# Fitting a nanobody to an acidic patch on a phosphoesterase

Acidic side chains are costly to bury, because a binder that takes away their water must offer positive charge or hydrogen bonds in return. Leucine and isoleucine, by contrast, suit a nonpolar cover. The site considered here mixes both kinds across helices and neighboring loops. It belongs to a phosphoesterase from unclassified Candidatus Altiarchaeales, and the sequence may represent just one domain.

Target sequence: MTKIGIISDTHIPTAAEEIPEPVLDEFSNVDEILHAGDFVSIEVLNILRDIAPTTGVKGNMDLFEVKMPAYRELKIGDLKIGLIHNAGSYRENPVKNPLNLAKSKGVDVLVYGHTHARFMKKIDDILLLNPGSPTSADSMGFMTAEICGKEIKVNIFEI

Starting nanobody (VHH): EVQLVESGGGLVQAGDSLRLSCTASGRIPGGTAVAWFRQAPGKEREFVSVIAWRSERTDYADSVRGRFSISADSAKNTVYLQMNSLKPEDTAVYYCAVGRITSYSGLYRLRGYSHWGQGTQVTVSS

Modelled complex:
């Protein structure tokens, strides 16, 4: 079983000076951290990497010094996980563009951010996960997940 | 609850080397900084060096950069401060401290650290 932390759009130092304490509490025992972009400083990446191995992607507000690819894939357990910041337009249909992207990449799970709006939905055996923002949202939050083989259990945390 | 024990202090001559040790009584989790601070007589406690326990990412005060080296031995629950080319200005009580890493700036500040050792005296004669 692998436990992962899932976070996005931390916007530090622009929206907050520090990573919120509840994030640090829950991430203290995870095996890996996924960050879906908009850190925005390299300091956030370094601090997360001080906690656990951290995979990140570059968001639209990230400073030049944050040298991350736009899209990454990971295999955790038997799940193929895509990680991207912007999964396309979401205003009229929050599912259409993220789902199409996940299908085009052939992933079981797509983790994304950008919207600052927490979203979780399973459609066509694909799990769409947007943890929102722990610092810059109406409903501040983040996630963890427990993965065993093809099984995934997502835990949602509100701050 | 973590307890910290420093050792390795002493009296040395300028130009000598000394190695300080800081041993923790319990497991140090990821996301923990271990730092050395020092306090000379009549002065405020000041940052010397820091290491992130899991990643071993390090930093140093400008006054010691290039002369001091911080390292960790996770098997022994111990952090070392190797102090080379010692100067009379390095004379101080050296304190080991641990704190949760929450921000970059907090690594250099006293308030970023929750547990402190009792200190070990380093005296450098000219």
């Amino acid at each position: 079983m692998t436990k992962i932390g899932i976070i996005s759009d931390t916007h530090i130092p622009t929206a907050a000076e520090e990573i919120p304490e509840p994030v640090l509490d829950e991430f203290s025992n995870v095996d890996e951290i996924l960050h879906a972009g908009d850190f925005v400083s390299i300091e956030v990446l370094n601090i997360l990497r001080d906690i656990a191995p951290t995979t990140g992607v570059k968001g639209n507000m990230d400073l030049f010094e944050v040298k991350m690819p736009a899209y990454r894939e990971l295999k955790i357990g038997d799940l193929k996980i895509g990680l991207i910041h912007n999964a396309g337009s979401y205003r009229e249909n929050p599912v259409k563009n993220p789902l199409n992207l996940a299908k085009s990449k052939g992933v079981d799970v797509l983790v994304y951010g950008h919207t600052h709006a927490r979203f979780m939905k399973k459609i066509d055996d694909i799990l769409l996960l947007n943890p929102g923002s722990p610092t810059s949202a109406d409903s501040m939050g983040f996630m963890t997940a427990e993965i065993c083989g093809k099984e995934i259990k997502v835990n949602i945390f509100e701050i | 609850e973590v307890q910290l024990v420093e050792s390795g202090g002493g009296l040395v001559q300028a130009g000598d080397s000394l190695r300080l040790s800081c041993t923790a009584s319990g497991r140090i989790p990821g996301g923990t900084a271990v730092a050395w601070f020092r306090q000379a007589p009549g002065k405020e406690r000041e940052f010397v060096s820091v290491i992130a326990w899991r990643s071993e990412r390090t930093d140093y005060a400008d006054s010691v950069r290039g002369r001091f080296s911080i390292s960790a031995d996770s098997a022994k629950n111990t952090v070392y401060l190797q102090m080379n080319s010692l100067k009379p200005e390095d004379t101080a009580v050296y304190y080991c401290a641990v704190g949760r890493i929450t921000s970059y700036s907090g690594l250099y500040r006293l308030r970023g650290y929750s547990h402190w050792g009792q200190g070990t005296q380093v005296t450098v004669s000219s």

Residues are numbered sequentially along each chain, without an antibody numbering scheme. Structures and binding effects alike are computed with a model, not measured. Each candidate adds mutations to the working design, the best so far, and is compared with it. The starting nanobody fills that role first.

## 1. What does G31I + A52R + R57G do?

The candidate scores far below the working design, and the model cannot place it reliably. Before the change, all three binder positions meet target D50: G31 in CDR1 through a backbone hydrogen bond, and A52 and R57 in CDR2 through packing and a salt bridge, respectively. Added bulk or the lost bridge could be responsible.

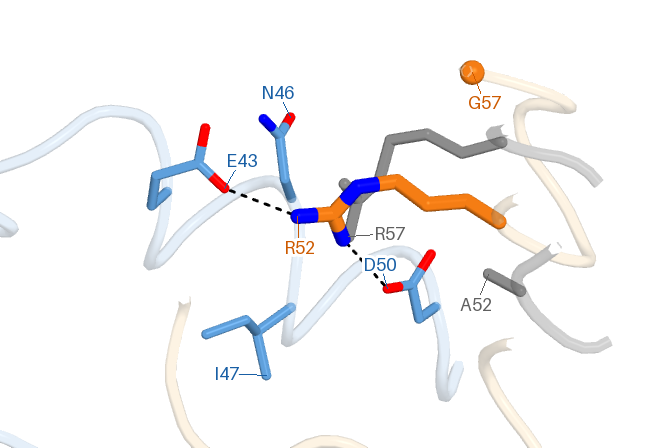
A52R and R57G near target E43, N46, I47 and D50, with old side chains in gray, new ones in orange and target residues in blue. Throughout, dashed lines are the polar contacts of just the one model drawn; the text goes by what most predictions agree on, which may be fewer bonds.

## 2. How does S103N fare?

It scores about level with the working design and is not kept. In CDR3, serine rests against target E18, and asparagine holds that contact while its amide adds a hydrogen bond. The bond may only repay the cost of taking both groups out of water.

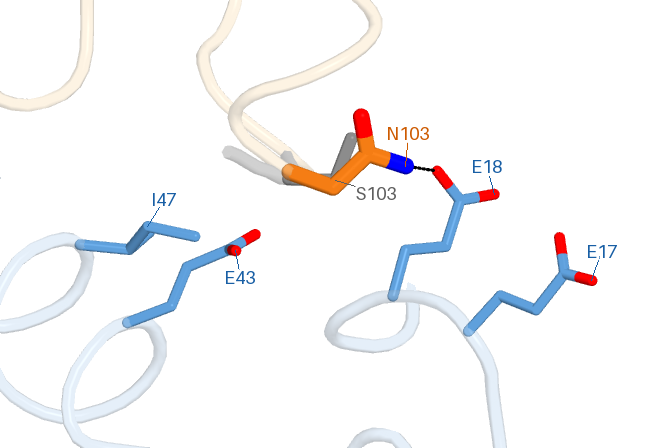
S103N with target E17, E18, E43 and I47.

## 3. What comes of E56R?

The score is essentially unchanged, so the working design stays. Neither glutamate nor arginine at this CDR2 position touches the target consistently. A positive charge might seem to suit an acidic site, but here it appears to have no partner within reach.

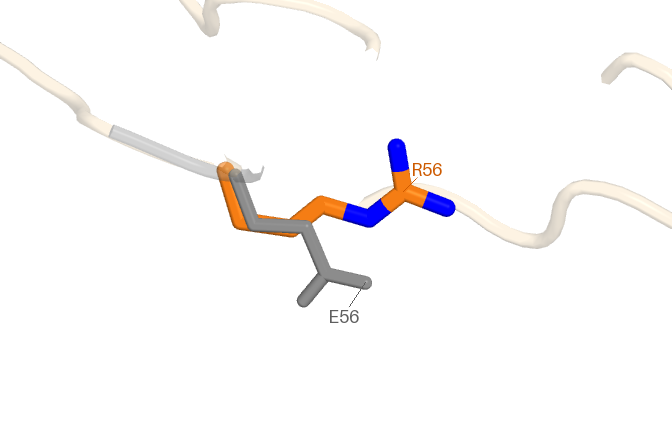
E56R, with no target residue close enough to be drawn.

## 4. What happens with Y104L?

This candidate scores above the starting nanobody and becomes the working design. The CDR3 tyrosine lies against target E43 and hydrogen-bonds to it through the backbone. Leucine still touches E43, also reaches target I47, and makes its backbone bond to target E18 instead.

Binder S105 gains hydrogen bonds to E18, and binder I101 meets target I51. In exchange, binder G31 loses its bond to target D50, and binder R100 lets go of target E21 and L24. The smaller side chain seems to let the loop settle differently.

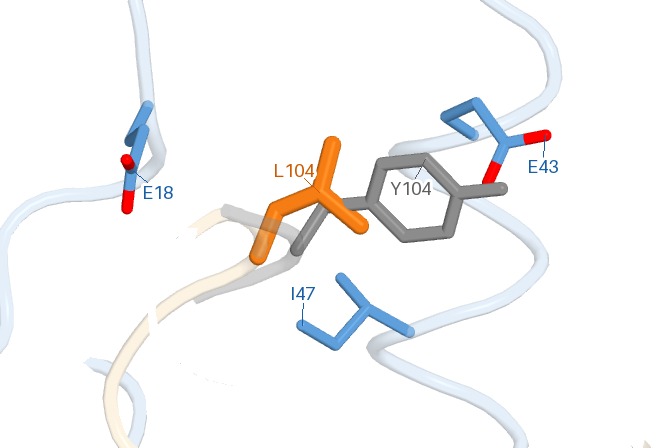
Y104L with target E18, E43 and I47, the old binder overlaid on the new pose.

## 5. Where does A52W + E56G + S103G land?

It lands below the working design. Binder A52 touches only target D50, whereas tryptophan spreads across target N46, I47 and D50. Position 56 stays out of contact, and position 103 only grazes the target before and after. The binder loses the R57 salt bridge to D50, the I101 contact with target I51 and the L104 bond to target E18. The large ring may displace useful contacts, though the glycines could also contribute.

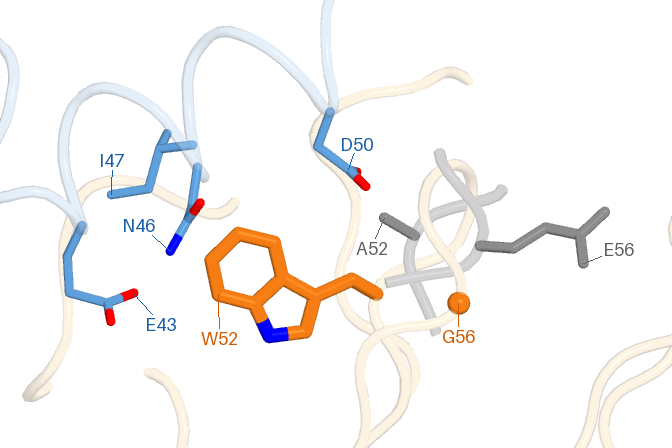
A52W and E56G with target E43, N46, I47 and D50.

## 6. What is the effect of A52S?

The candidate scores below the working design. Alanine sits against target D50, while serine hardly reaches it. Binder G31 and R54 gain backbone bonds to D50, but the R57 salt bridge to it disappears, as do the same I101 and L104 contacts lost in the previous candidate. Since even an added hydroxyl is unfavorable, this position probably suits a side chain both small and nonpolar.

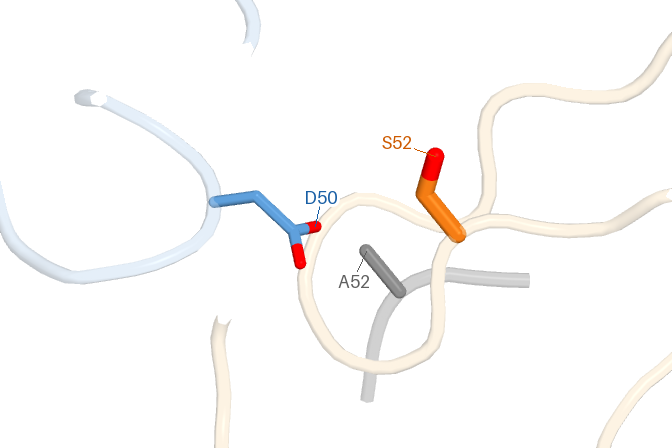
A52S beside target D50.

## 7. How does R54Q + R57Y + T102V compare?

It falls far below the working design, with no dependable binding pose. In the working design, binder R54 lies along target D50, I51 and A52 and bonds to the I51 backbone. Binder R57 bridges target E43 and D50, and binder T102 touches target E21. Removing two positive charges from CDR2 plausibly hurts on this acidic surface, but the mutations cannot be judged separately.

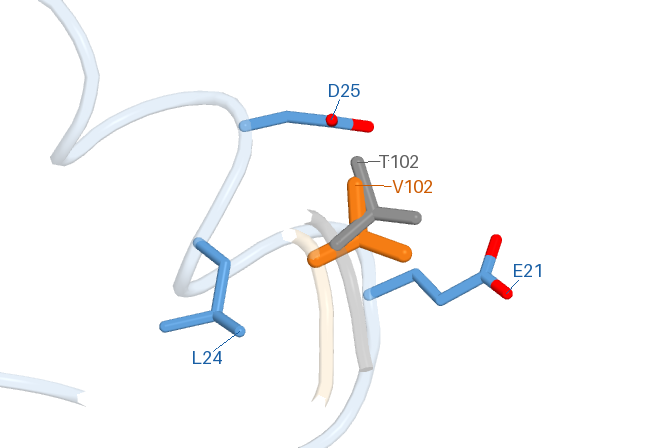
T102V with target E21, L24 and D25, the variant overlaid on the earlier design's pose.

## 8. What follows from R57K + I101D + S105R?

The score drops far below that of the working design, and the binder's placement becomes uncertain. Lysine retains the charge of R57 but lacks its broad guanidinium group. In CDR3, aspartate replaces an isoleucine that covers target I47 and I51, and arginine replaces a serine bonded to target E18. A carboxylate looks poorly matched to those nonpolar neighbors, although any of the three changes could matter.

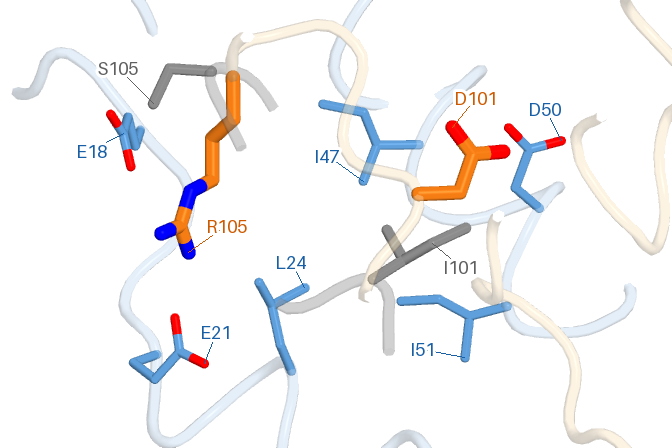
I101D and S105R with target E18, E21, L24, I47, D50 and I51.

## 9. What does R54Y + R57A + S103H bring?

This combination scores far below the working design and yields no trustworthy pose. Binder S103 has little contact to lose. The arginines have more: R54 lies along target D50 to A52, and R57 pairs with target E43 and D50. Neither tyrosine nor alanine can form a salt bridge, which is a likely part of the explanation.

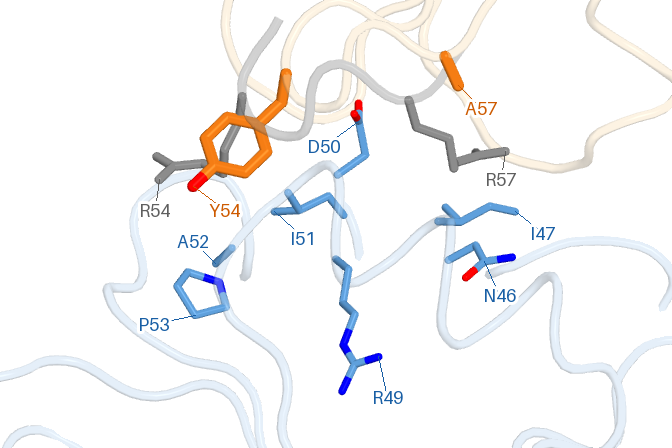
R54Y and R57A with target N46, I47, R49, D50, I51, A52 and P53.

## 10. How does T32S + S103N + G112S turn out?

It scores far above the working design and takes its place, carrying all three mutations forward alongside Y104L. Where binder S103 only skims the surface, asparagine nestles against target E18 and I19 and hydrogen-bonds to the I19 backbone. Binder I101 shifts from target I47 to D50, and binder L104 and S105 give up their backbone bonds to E18.

Positions 32 in CDR1 and 112 in CDR3 make no lasting target contact before or after. The asparagine is the visible change, yet it made no clear difference in candidate 2. It may depend on L104, or the new serines may help shape the loops, so no single mutation can take the credit.

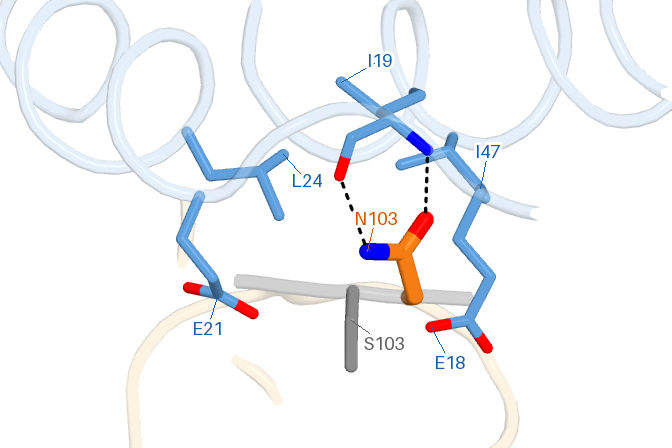
S103N with target E18, I19, E21, L24 and I47.

## 11. What does R57H change?

On its own, it scores far below the working design, and no reliable pose remains. Binder R57 forms salt bridges with target E43 and D50 while resting on target N46. Histidine is shorter and mostly uncharged at neutral pH, so it probably cannot link the two acids.

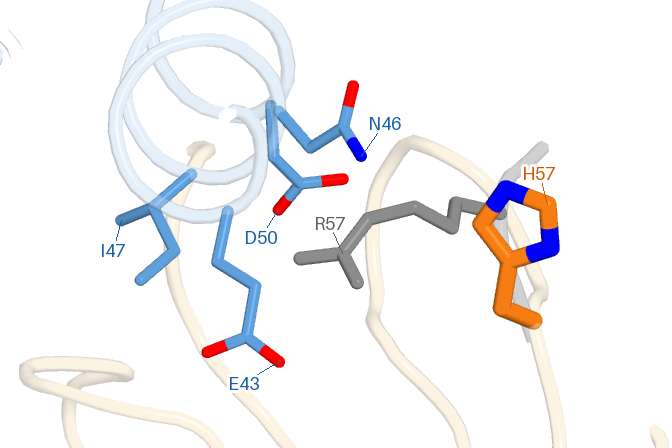
R57H with target E43, N46, I47 and D50.

## 12. Where does R54I + N103A + L104I stand?

It stands far below the working design, without a credible pose. Binder R54 now bonds to the backbone of target R49 and lies on target A52 and P53, while binder N103 bonds to the target I19 backbone. Neither replacement side chain can make such a bond. L104 only brushes target E43 and I47, but the effect of changing it is not isolated.

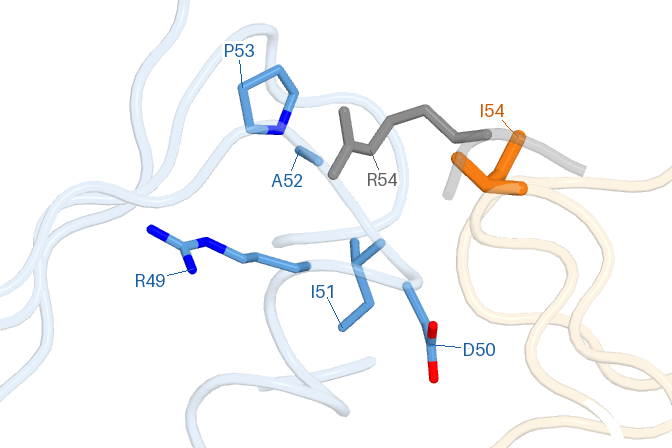
R54I with target R49, D50, I51, A52 and P53.

## 13. What results from G30Y + R57P + T102D?

The result is a score far below the working design's, with the pose unresolved. Binder G30 in CDR1 lightly touches target D50 and I51, and binder T102 skims target E21, L24 and I47. Tyrosine adds bulk, and aspartate puts negative charge near E21. Proline removes the R57 salt bridges, which could be enough by itself.

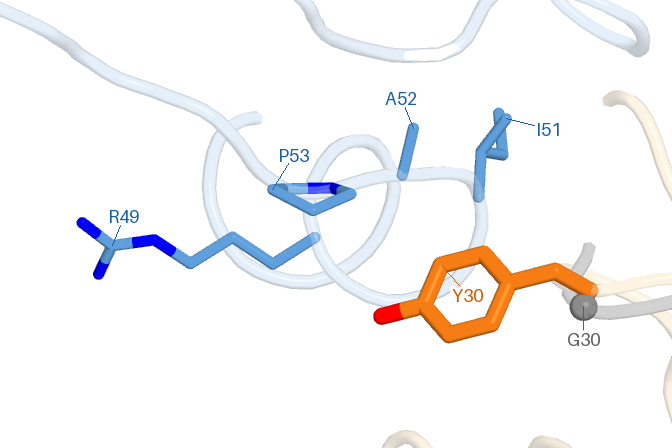
G30Y with target R49, I51, A52 and P53, the variant overlaid on the earlier design's pose.

## 14. How does G31N perform?

It scores far below the working design. Binder G31 has only glancing contact with target D50 and I51, whereas asparagine presses against target S28 and I51 and bonds to the S28 backbone. These added contacts do not explain the drop. Glycine may permit a CDR1 shape or a close approach that a side chain hinders.

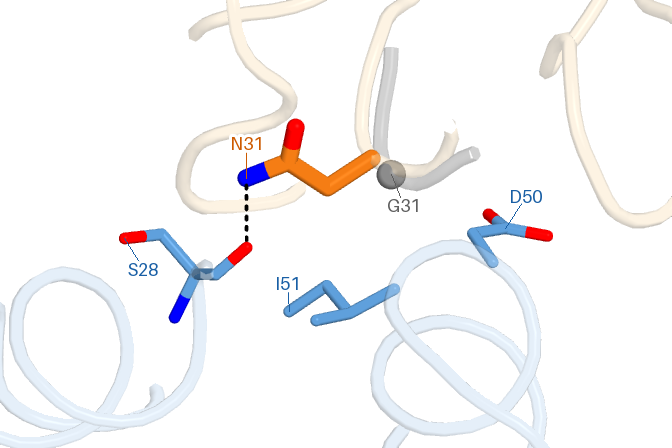
G31N with target S28, D50 and I51.

## 15. What about R57S?

The candidate comes in far below the working design, and the model finds no convincing pose. Serine has neither the charge nor the length with which binder R57 reaches target E43 and D50. Like histidine in candidate 11, it points to the arginine itself as important for predicted binding.

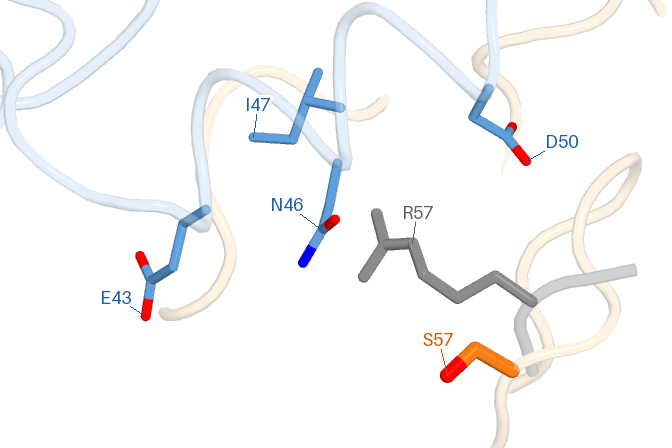
R57S with target E43, N46, I47 and D50.

## 16. How does R57Y + I101N + L104Y score?

It scores far below the working design and cannot be positioned with confidence. Binder R57 loses the charge that pairs with target E43 and D50. Binder I101, which lies on target D50 and I51, turns polar, and position 104 returns to tyrosine near target E43 and I47. Because replacing R57 alone is so costly, little can be concluded about the other two.

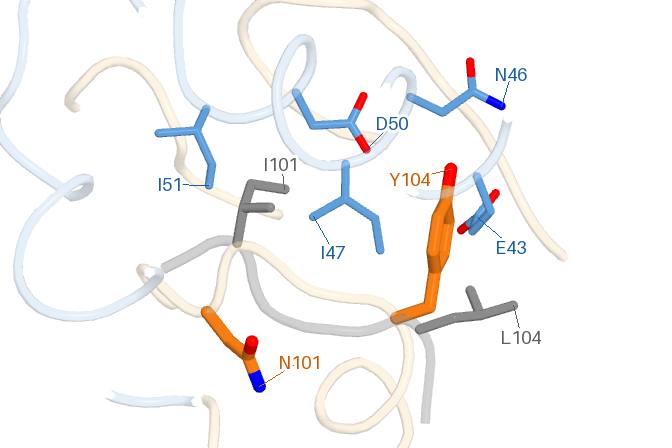
L104Y and I101N with target E43, N46, I47, D50 and I51, the variant overlaid on the earlier design's pose.

## 17. What is the outcome of G31L?

Its score sits far below the working design's. Leucine meets target S28 and I51, where glycine only grazes D50 and I51. Binder R54 leaves target R49, A52 and P53 and bonds to the I51 backbone instead. With polar and nonpolar replacements both unfavorable, the likely trouble is having a sizable side chain here at all.

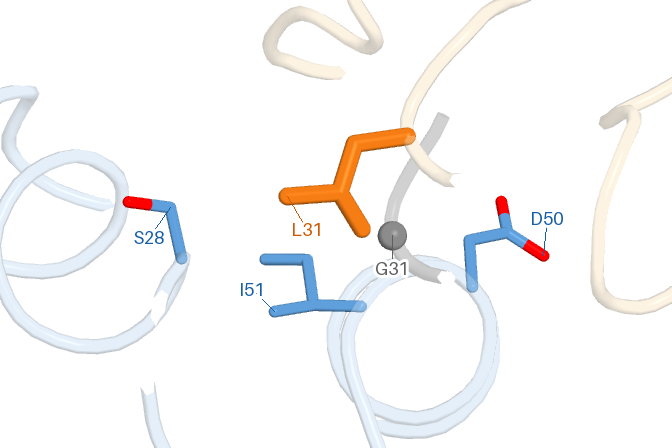
G31L with target S28, D50 and I51.

## 18. What does A52L + R57K + R100Y produce?

It produces a score far below that of the working design. Binder L52 touches target D50 less than alanine does, and K57 holds none of the arginine's contacts despite its charge. In CDR3, Y100 keeps contact with target E21, L24 and D25 and hydrogen-bonds to D25, but the arginine's salt bridges to both acids are gone. Losing ion pairs in both loops is a plausible cause, though the shares are unknown.

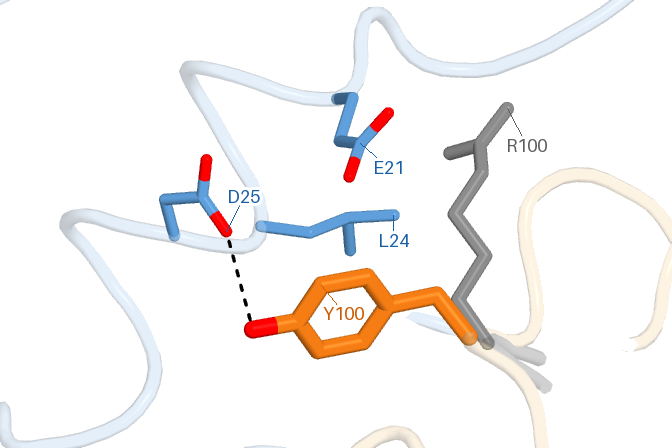
R100Y with target E21, L24 and D25, the old binder overlaid on the new pose.

## What does this target want from a binder?

The best design is candidate 10, which differs from the start by T32S + S103N + Y104L + G112S. It scores far above the starting nanobody, and its interface is predicted with confidence.

Final sequence: EVQLVESGGGLVQAGDSLRLSCTASGRIPGGSAVAWFRQAPGKEREFVSVIAWRSERTDYADSVRGRFSISADSAKNTVYLQMNSLKPEDTAVYYCAVGRITNLSGLYRLRSYSHWGQGTQVTVSS

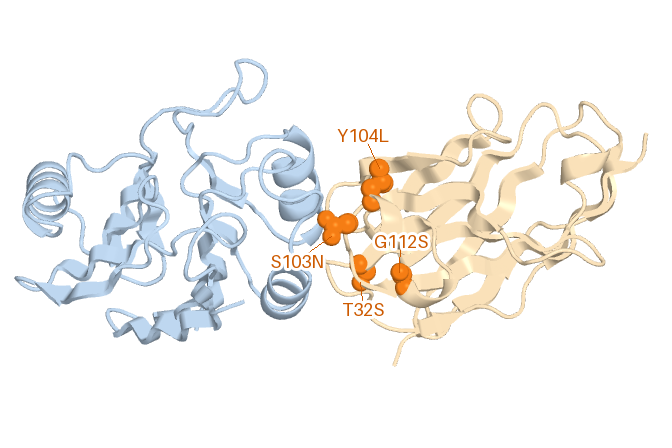
The whole final complex, with the target in pale blue, the binder in pale orange and side chains that differ from the start as orange spheres.

The predictions most clearly favor arginine at binder position 57, spanning target E43 and D50. Every candidate that replaces it scores far lower, although only histidine and serine are tested alone. Around it, small nonpolar A52 and the hydrogen bond from S55 also engage target D50, while binder R54 bonds to the target R49 backbone.

In CDR3, the favored design pairs R100 with target E21 and D25 and lays I101 against target D50 and I51. Polar N103 bonds to the target I19 backbone, and S105 to target E18. Support for R54, R100, I101 and S105 comes from contacts and combined mutations only, and S55 is never varied. Leucine is preferred to tyrosine at 104 despite its light final contact, while N103 gains only in company with S32 and S112, with L104 already present.

The predictions argue against replacing binder G31 with a bulkier residue, making position 52 polar or, less certainly, large, and removing R57. Added charge or contact is not enough in itself: the model favors positive side chains that reach the target's acids, with small residues nearby that appear to leave them room.